# A nanobody against riboflavin synthase, mutation by mutation

We begin with a nanobody that rests its three binding loops, the CDRs, against a helix of riboflavin synthase and the strand and loop segments beside it. None of these binders has been made or assayed; every structure and every effect on binding is a prediction.

The target: MFTGIVQGVATIDNLVVEPGLSSFTIRFPDDQIQDVSIGASVAINGTCLTVTRQEGNRLFFDAMQETLRATTLGDLKTGDRVNFERAARIGDEIGGHLLSGHIHTTADIVSIDRPENNCTLEFEVPESWARYLFPKGYIAINGCSLTIGEVRENRFNVYLIPETLRATTFGDVSVGDRVNIEVDSQTQTIVDTLARMGYDRPAS

The starting nanobody: QVQLVETGGGLVQPGGSLRLSCTASGFTGIILVMTWYRQAPGKQRELVAVIIVSLDLTNYTDSVRGRFTISRDNTKNMVYLQMNSLKPEDTAVYYCNVNFLDSWGQGTQVTVSS

Co-folded model of the target and the binder:
Amino acid sequence: MFTGIVQGVATIDNLVVEPGLSSFTIRFPDDQIQDVSIGASVAINGTCLTVTRQEGNRLFFDAMQETLRATTLGDLKTGDRVNFERAARIGDEIGGHLLSGHIHTTADIVSIDRPENNCTLEFEVPESWARYLFPKGYIAINGCSLTIGEVRENRFNVYLIPETLRATTFGDVSVGDRVNIEVDSQTQTIVDTLARMGYDRPAS
Amino acid sequence: QVQLVETGGGLVQPGGSLRLSCTASGFTGIILVMTWYRQAPGKQRELVAVIIVSLDLTNYTDSVRGRFTISRDNTKNMVYLQMNSLKPEDTAVYYCNVNFLDSWGQGTQVTVSS
Repeated sequence: MFTGIVQGVATIDNLVVEPGLSSFTIRFPDDQIQDVSIGASVAINGTCLTVTRQEGNRLFFDAMQETLRATTLGDLKTGDRVNFERAARIGDEIGGHLLSGHIHTTADIVSIDRPENNCTLEFEVPESWARYLFPKGYIAINGCSLTIGEVRENRFNVYLIPETLRATTFGDVSVGDRVNIEVDSQTQTIVDTLARMGYDRPAS
Repeated sequence: QVQLVETGGGLVQPGGSLRLSCTASGFTGIILVMTWYRQAPGKQRELVAVIIVSLDLTNYTDSVRGRFTISRDNTKNMVYLQMNSLKPEDTAVYYCNVNFLDSWGQGTQVTVSS
């Protein structure tokens, strides 16, 4: 389980690409992973991955074809920066919301507005995912728990404060970049329940 | 802790009308859907009406379509059920609900008898 409070930014040190498998060597800030174990879960841009090996401040992960297709992990290159969060422990504070680390879809950044000490990002999701977007609802973007601002069709925005820009990769994004999306599980359950019951459409 | 309070029930003759009200308090998060259910003696609780808040879309079980109207107050966490052309088979305890949560009020009794 994750909370969407990004613990820091890590760097892709090495990437070995094979058919249906990518092996990532990811370099972490020295003080963030000293007590991590082989088999521990780490969210990388919101994608739950399992530590397969550790060498100093480097953790190794494998991503199978399904993960590479479903997330932005398949786009990563050596030198790329990623958000990370280590799995929550029993008794940890929840500063964001509950996340599984299973990415539902990806979105494109379609506009960036940076007035003074603020940043507004606008995203476009696939149309089939728009039904899970609600103003003031939660969303996880590259593993960062955020509150949705405005929604119009399959687009939404978020308002980022300076702390979020410093602590995450969002300070360095460009229009056209893809991001991982995990929708709020409570919202998804409600919407899917309505659809399953046939109540999400006007009566005929 | 969510608290749901239903009011407006009573005894009415067949063909009559009642307006039920529900206040939701203590809710954290956003309200996406508000619903009315009913439970007749010895029967399972059944969904009667739905309003999807974000779409302002209403829907009904077949047995009440055209007779009942669900609505809400946009400025409050209140939902209403206007019940017209009441029939004896509408006799039940009526409950409101938010977001399909397993949290229920005491309900309000509607009795339709001649």

We number each chain sequentially, without an antibody scheme, so residues from 130 upward are always the target's.

In CDR1, Ile30 lies against the target's Lys136 and Gly137, Leu32 meets Phe134, Thr187 and Ile190, and Val33 touches Ile190. From CDR3, Asn99 and Phe100 also reach the helix at Ile190, with Phe100 extending to Thr193 and Leu194. CDR2 spans Phe134, Leu194 and the target loop from Tyr199 to Pro202, while framework Leu47 leans on Tyr199.

Each step mutates the best design so far, the incumbent, and is judged against it.

## Tryptophan in place of Asn59

Asn59, in CDR2, rests on the target's Tyr199 and hydrogen-bonds to the backbone of Arg201. With tryptophan here, predicted binding is weaker. The variant has no reliable pose, so we can only suspect that a bulky ring is a poor substitute for a small polar amide. We keep the starting design.

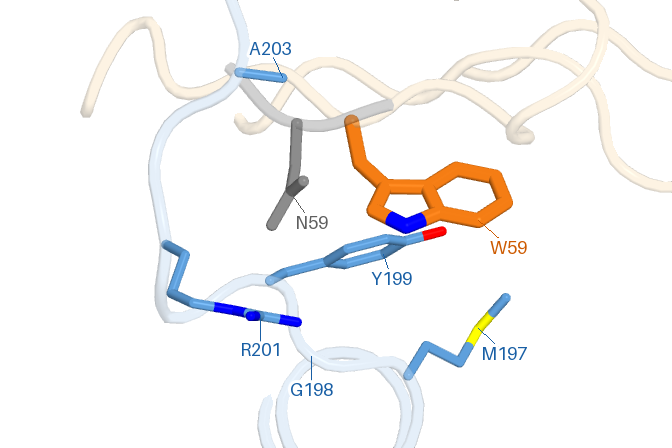
Tryptophan (orange) in place of Asn59 (gray), with target residues including Tyr199 and Arg201 in blue. Throughout, dashed lines are the polar contacts of just the one model drawn; some don't hold up in repeat predictions, and the text doesn't count them.

## Asparagine in place of Leu32

Leu32 sits among the target's Phe134, Thr187 and Ile190, and asparagine offers a polar side chain of similar size. The variant underperforms in silico and cannot be placed with confidence. An amide probably pays to shed its water against this largely greasy patch. Leucine stays.

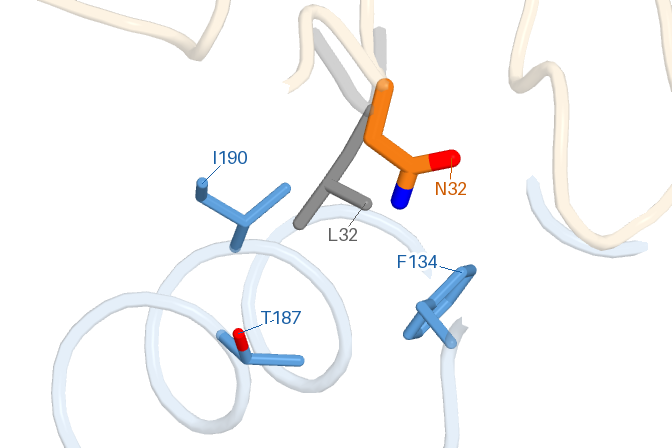
Asparagine in place of Leu32, overlaid on the earlier pose, with the target's Phe134, Thr187 and Ile190.

## Tyrosine in place of Ser54

Ser54, in CDR2, touches only the target's Phe134. Put tyrosine there, and predicted affinity increases greatly.

The ring keeps Phe134 and reaches Leu194 and Arg201. Its neighbors adjust: Ile52 gains Tyr199, and Leu55 gains Tyr199 and Arg201, while Leu47 leaves Tyr199 and Leu57 leaves Arg201 and Pro202. Most likely the ring fills a hydrophobic space that serine leaves open. This is our new incumbent.

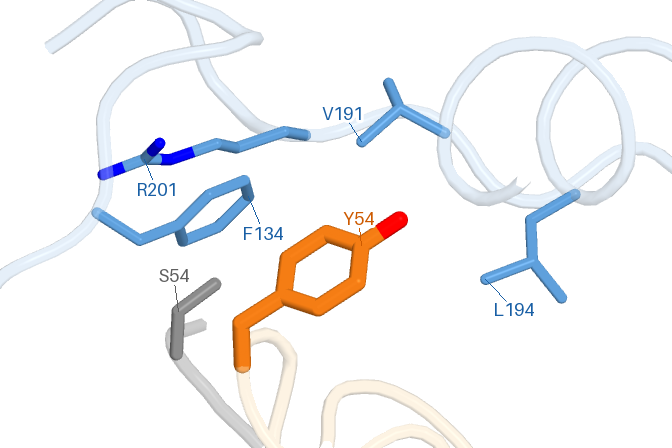
Tyrosine in place of Ser54, with the target's Phe134, Val191, Leu194 and Arg201.

## Glutamine in place of Tyr54

Now we trade that ring, which bridges the target's Phe134, Leu194 and Arg201, for glutamine. The result is far inferior by the score. Glutamine holds only Phe134. Ile52 and Leu55 lose Tyr199 and Val33 loses Leu194, although Leu47 regains Tyr199. A flexible polar chain apparently cannot supply the ring's broad surface, so we retain tyrosine.

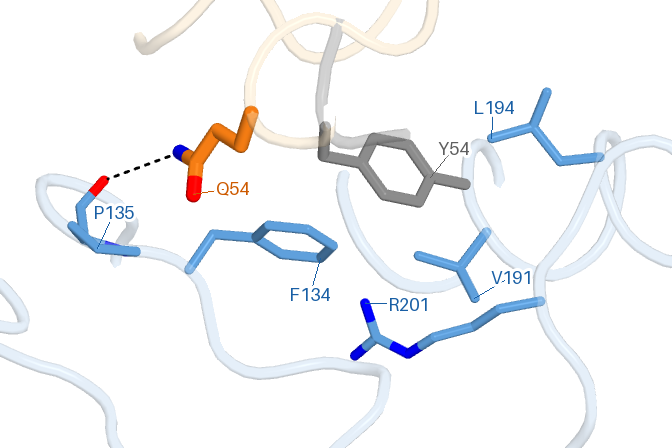
Glutamine in place of Tyr54, with target residues including Phe134, Leu194 and Arg201.

## Glycine in place of Tyr54

What if glycine removes the side chain lying between Phe134, Leu194 and Arg201 altogether? Predicted binding is much weaker. Glycine makes no lasting contact, and Leu47, Ile52, Leu55 and Leu57 revert to their starting contacts. That suggests tyrosine both fills space and organizes its neighbors, and it remains in the incumbent.

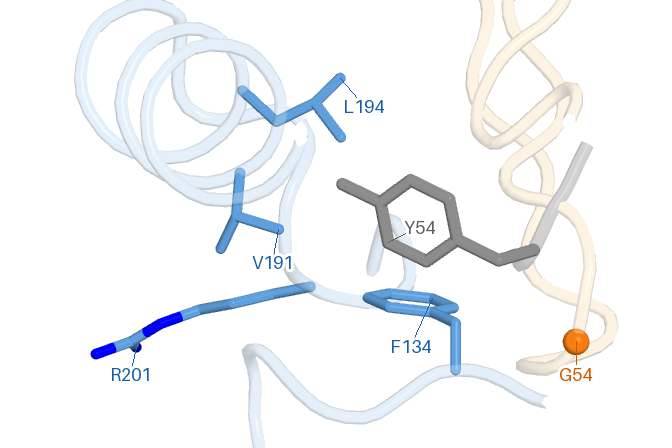
Glycine in place of Tyr54, with the target's Phe134, Val191, Leu194 and Arg201.

## Leucine in place of Ile52, proline in place of Asn99

This step pairs two mutations. Ile52 in CDR2 contacts the target's Leu194 and Tyr199, and Asn99 in CDR3 contacts Ile190. The pair underperforms badly in silico, no trustworthy pose emerges, and we drop both. Leucine's different branching might spoil the fit, or proline might distort CDR3, but we cannot separate their effects.

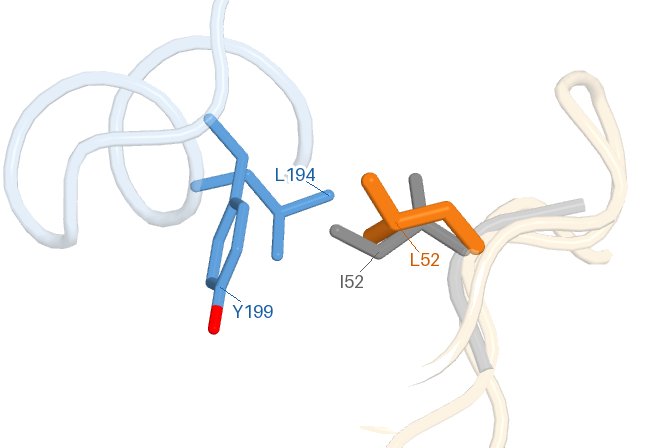
Leucine in place of Ile52, overlaid on the earlier pose, with the target's Leu194 and Tyr199.

## Isoleucine in place of Val33

In the incumbent, Val33 lies against Leu194 on the target helix. Isoleucine adds a single carbon, and predicted affinity decreases. The new residue still touches Leu194, so the contacts do not explain the loss. We stay with valine.

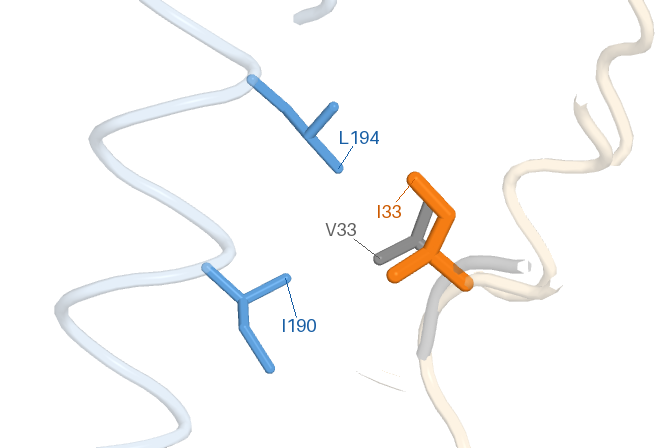
Isoleucine in place of Val33, with the target's Ile190 and Leu194.

## Histidine in place of Leu32, glutamate in place of Leu57

Here two leucines change: Leu32, on the target's Phe134, Thr187 and Ile190, and Leu57 in CDR2, on Tyr199. This variant is inferior by the score. Histidine keeps Phe134 and Ile190 but loses Thr187, and glutamate only grazes Tyr199. Either loss of hydrophobic packing could be responsible, and neither mutation goes forward.

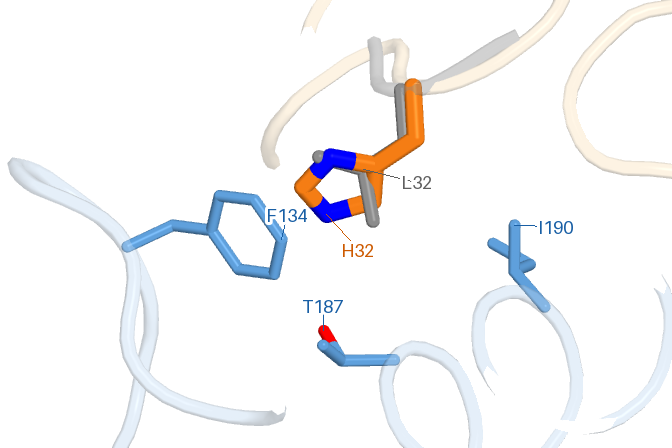
Histidine in place of Leu32, with the target's Phe134, Thr187 and Ile190.

## Alanine in place of Val50

Val50, in CDR2, just brushes the target's Tyr199. When we shorten it to alanine, predicted binding is weaker. Alanine has no consistent contact with the target, and Leu57 loses Tyr199 too. Even a marginal contact residue may support the packing around it, so valine is retained.

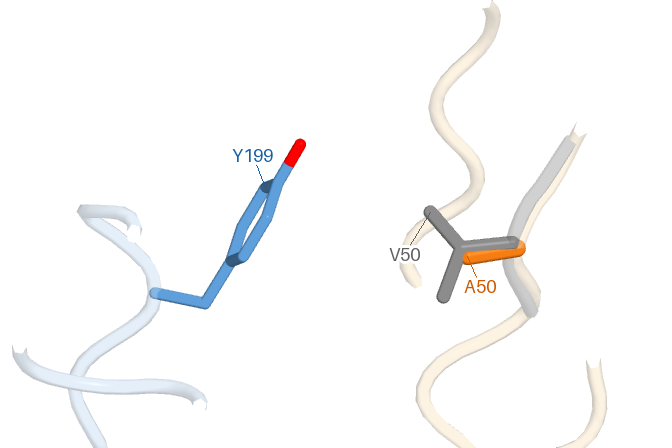
Alanine in place of Val50, with the target's Tyr199.

## Arginine in place of Leu57

We return to Leu57, resting on the target's Tyr199, and try arginine alone. It outperforms the incumbent in silico.

Arginine hydrogen-bonds to the backbone of Asp200 and lies along Arg201 and Pro202. Elsewhere, Leu47 gains Met197 and Tyr199 and Phe100 gains Ile190, while Leu55 loses Tyr199 and Arg201 and Asn59 loses a hydrogen bond to Tyr199. The likely advantage is a long chain that carries a hydrogen-bond donor to the target's backbone; we see no salt bridge. Arg57 joins Tyr54 in the incumbent.

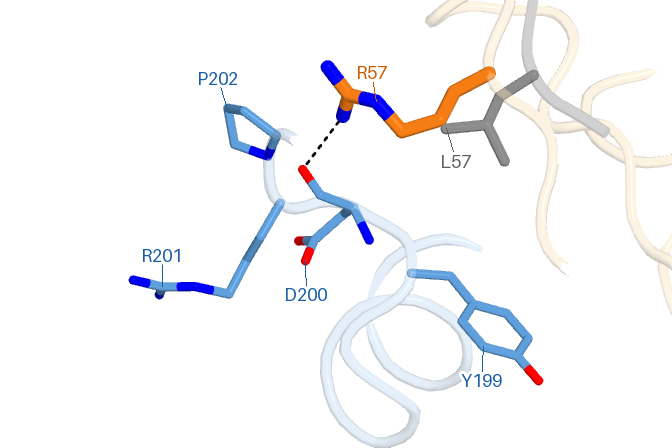
Arginine in place of Leu57, with the target's Tyr199, Asp200, Arg201 and Pro202.

## Isoleucine in place of Val50, proline in place of Val53

Both mutations fall in CDR2, where Val50 now sits against the target's Tyr199 and Val53 makes no persistent contact. Predicted affinity increases.

Ile50 still meets Tyr199, and Pro53 stays off the target. Leu55 picks up Tyr199, Arg201 and Pro202, while Val33 releases Ile190 and Leu47 releases Met197 and Tyr199. Isoleucine may fill space better, or proline may stiffen the loop in a useful shape. We cannot credit either alone, and we carry both forward.

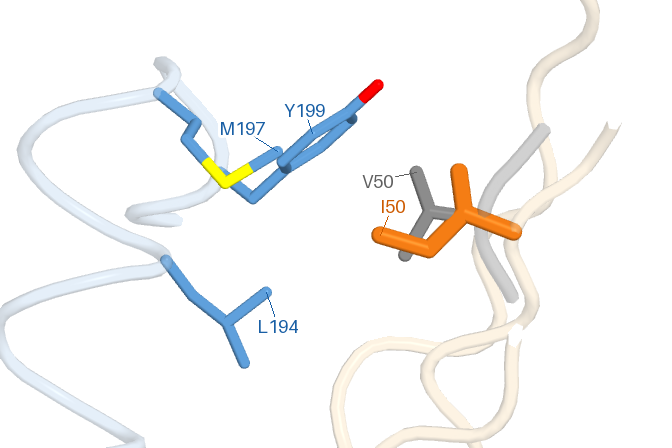
Isoleucine in place of Val50, with the target's Leu194, Met197 and Tyr199.

## Leucine in place of Asn59

In this incumbent, Asn59 both touches the target's Tyr199 and hydrogen-bonds to it. Leucine, similar in size but nonpolar, proves far inferior by the score. It keeps the touch without the bond. Leu55 shifts from Tyr199, Arg201 and Pro202 to Asp200, and Arg57 gains a bond to the backbone of Tyr199. Together with the tryptophan result, this suggests a need for a compact hydrogen-bonding group. Asparagine stays.

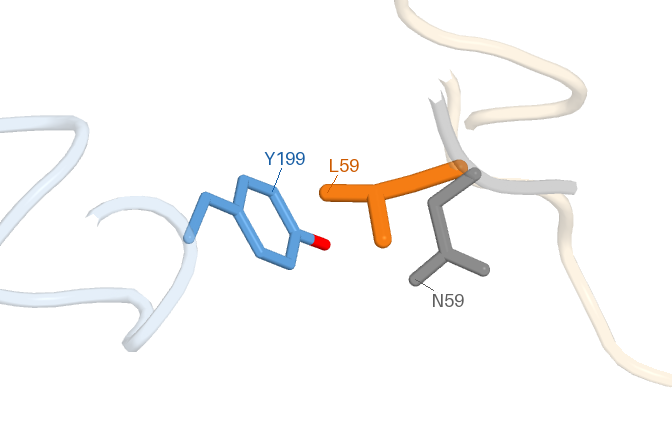
Leucine in place of Asn59, with the target's Tyr199.

## Lysine in place of Tyr54

Tyr54 currently lies against the target's Phe134 and Leu194. With lysine, predicted affinity decreases sharply. Lysine keeps Phe134 and even adds a hydrogen bond to the backbone of Leu133, but it misses Leu194, just as serine, glutamine and glycine do. Spanning those hydrophobic residues seems to matter more than the extra bond, and we keep the ring.

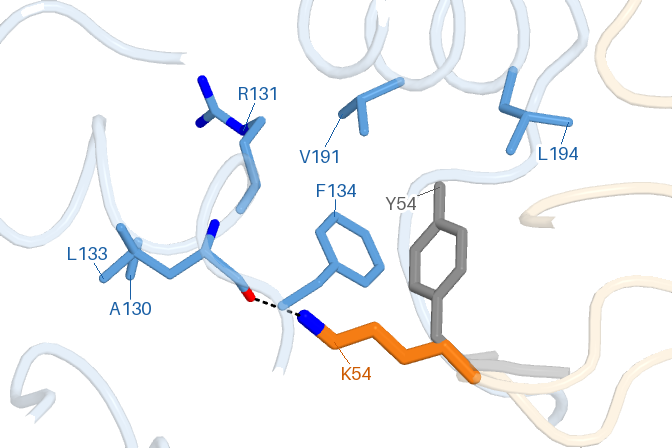
Lysine in place of Tyr54, with target residues including Leu133, Phe134 and Leu194.

## Leucine in place of Gly29

Gly29, in CDR1, makes only glancing contact with the target's Tyr138. Predicted binding is much weaker with leucine. The new side chain finds Gln186, while over in CDR2, Leu55 loses Tyr199, Arg201 and Pro202. Perhaps the added bulk shifts the whole nanobody, or the loop needs glycine's backbone freedom. The incumbent stands.

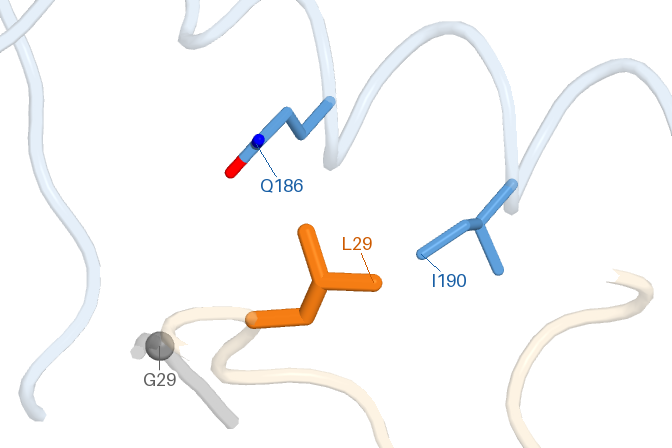
Leucine in place of Gly29, with the earlier binder overlaid on the new pose, beside the target's Gln186 and Ile190.

## Tyrosine in place of Ile30

Next door, Ile30 covers the target's Phe134, Lys136 and Gly137. Tyrosine here underperforms in silico. It retains only Phe134, which suggests that a long, flat ring fits this strand less well than a compact branched chain does. We hold on to isoleucine.

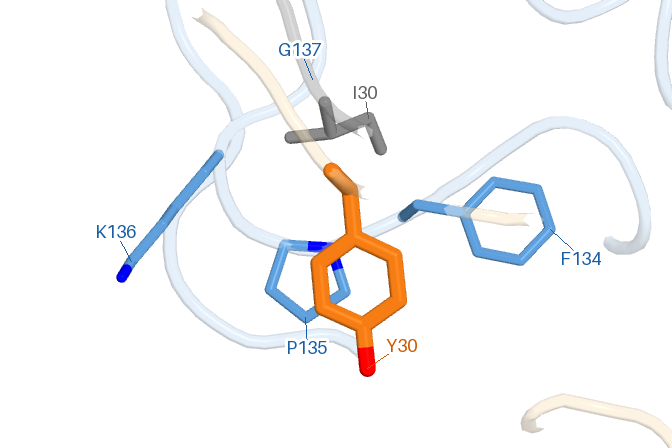
Tyrosine in place of Ile30, with the target's Phe134, Pro135, Lys136 and Gly137.

## Leucine in place of Asn99

Asn99 sits against the target's Ile190, and leucine gives that hydrophobic residue a hydrophobic partner. By the score, the variant is inferior. Leucine touches the same Ile190, so the contacts offer no explanation, and we leave asparagine where it is.

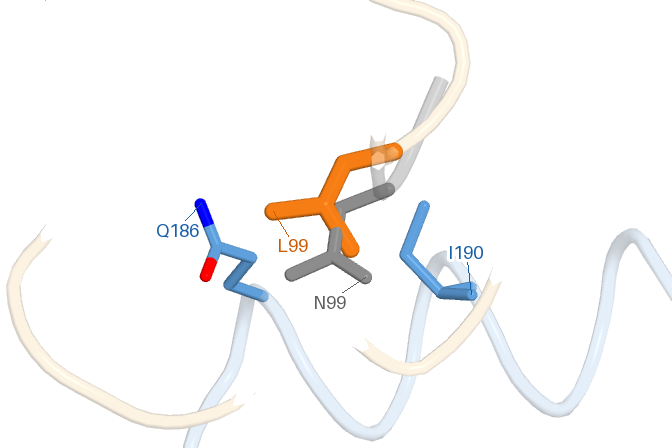
Leucine in place of Asn99, with the target's Gln186 and Ile190.

## The resulting design

Our best design carries tyrosine in place of Ser54, arginine in place of Leu57, isoleucine in place of Val50 and proline in place of Val53, all in CDR2. Its predicted binding is far stronger than that of the starting design, and its interface is modelled with confidence.

Its sequence: QVQLVETGGGLVQPGGSLRLSCTASGFTGIILVMTWYRQAPGKQRELVAIIIPYLDRTNYTDSVRGRFTISRDNTKNMVYLQMNSLKPEDTAVYYCNVNFLDSWGQGTQVTVSS

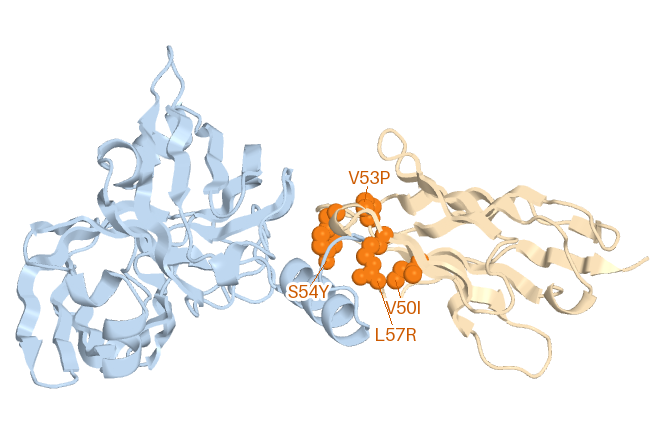
The whole final complex, with the target pale blue, the binder pale orange and the side chains that differ from the start as orange spheres.

## What this target wants from a binder

The predictions favor a binder that covers the hydrophobic surface formed by the target's Phe134, Ile190 and Leu194 while gripping the loop from Tyr199 to Ala203.

On the hydrophobic surface, the clearest preference is for tyrosine at binder position 54, bridging Phe134 and Leu194. Around it, the predictions favor aliphatic Ile30, Leu32 and Val33. Ile52 and Phe100 also cover the helix, though no step tests either alone.

Along the target loop, they favor hydrogen bonding as well as packing: a compact asparagine at 59 for Tyr199, and a long arginine at 57 for the backbone, at Arg201 in the final model. Ile50 and Leu55 supply nonpolar contact with Tyr199, with the benefit of Ile50 shown only alongside Pro53.

They disfavor small or flexible polar residues at 54, asparagine at 32, tryptophan or leucine at 59, alanine at 50, and added bulk at 29, 30 or 33. And as leucine at 99 shows, a greasier side chain beside a greasy target residue does not guarantee stronger predicted binding.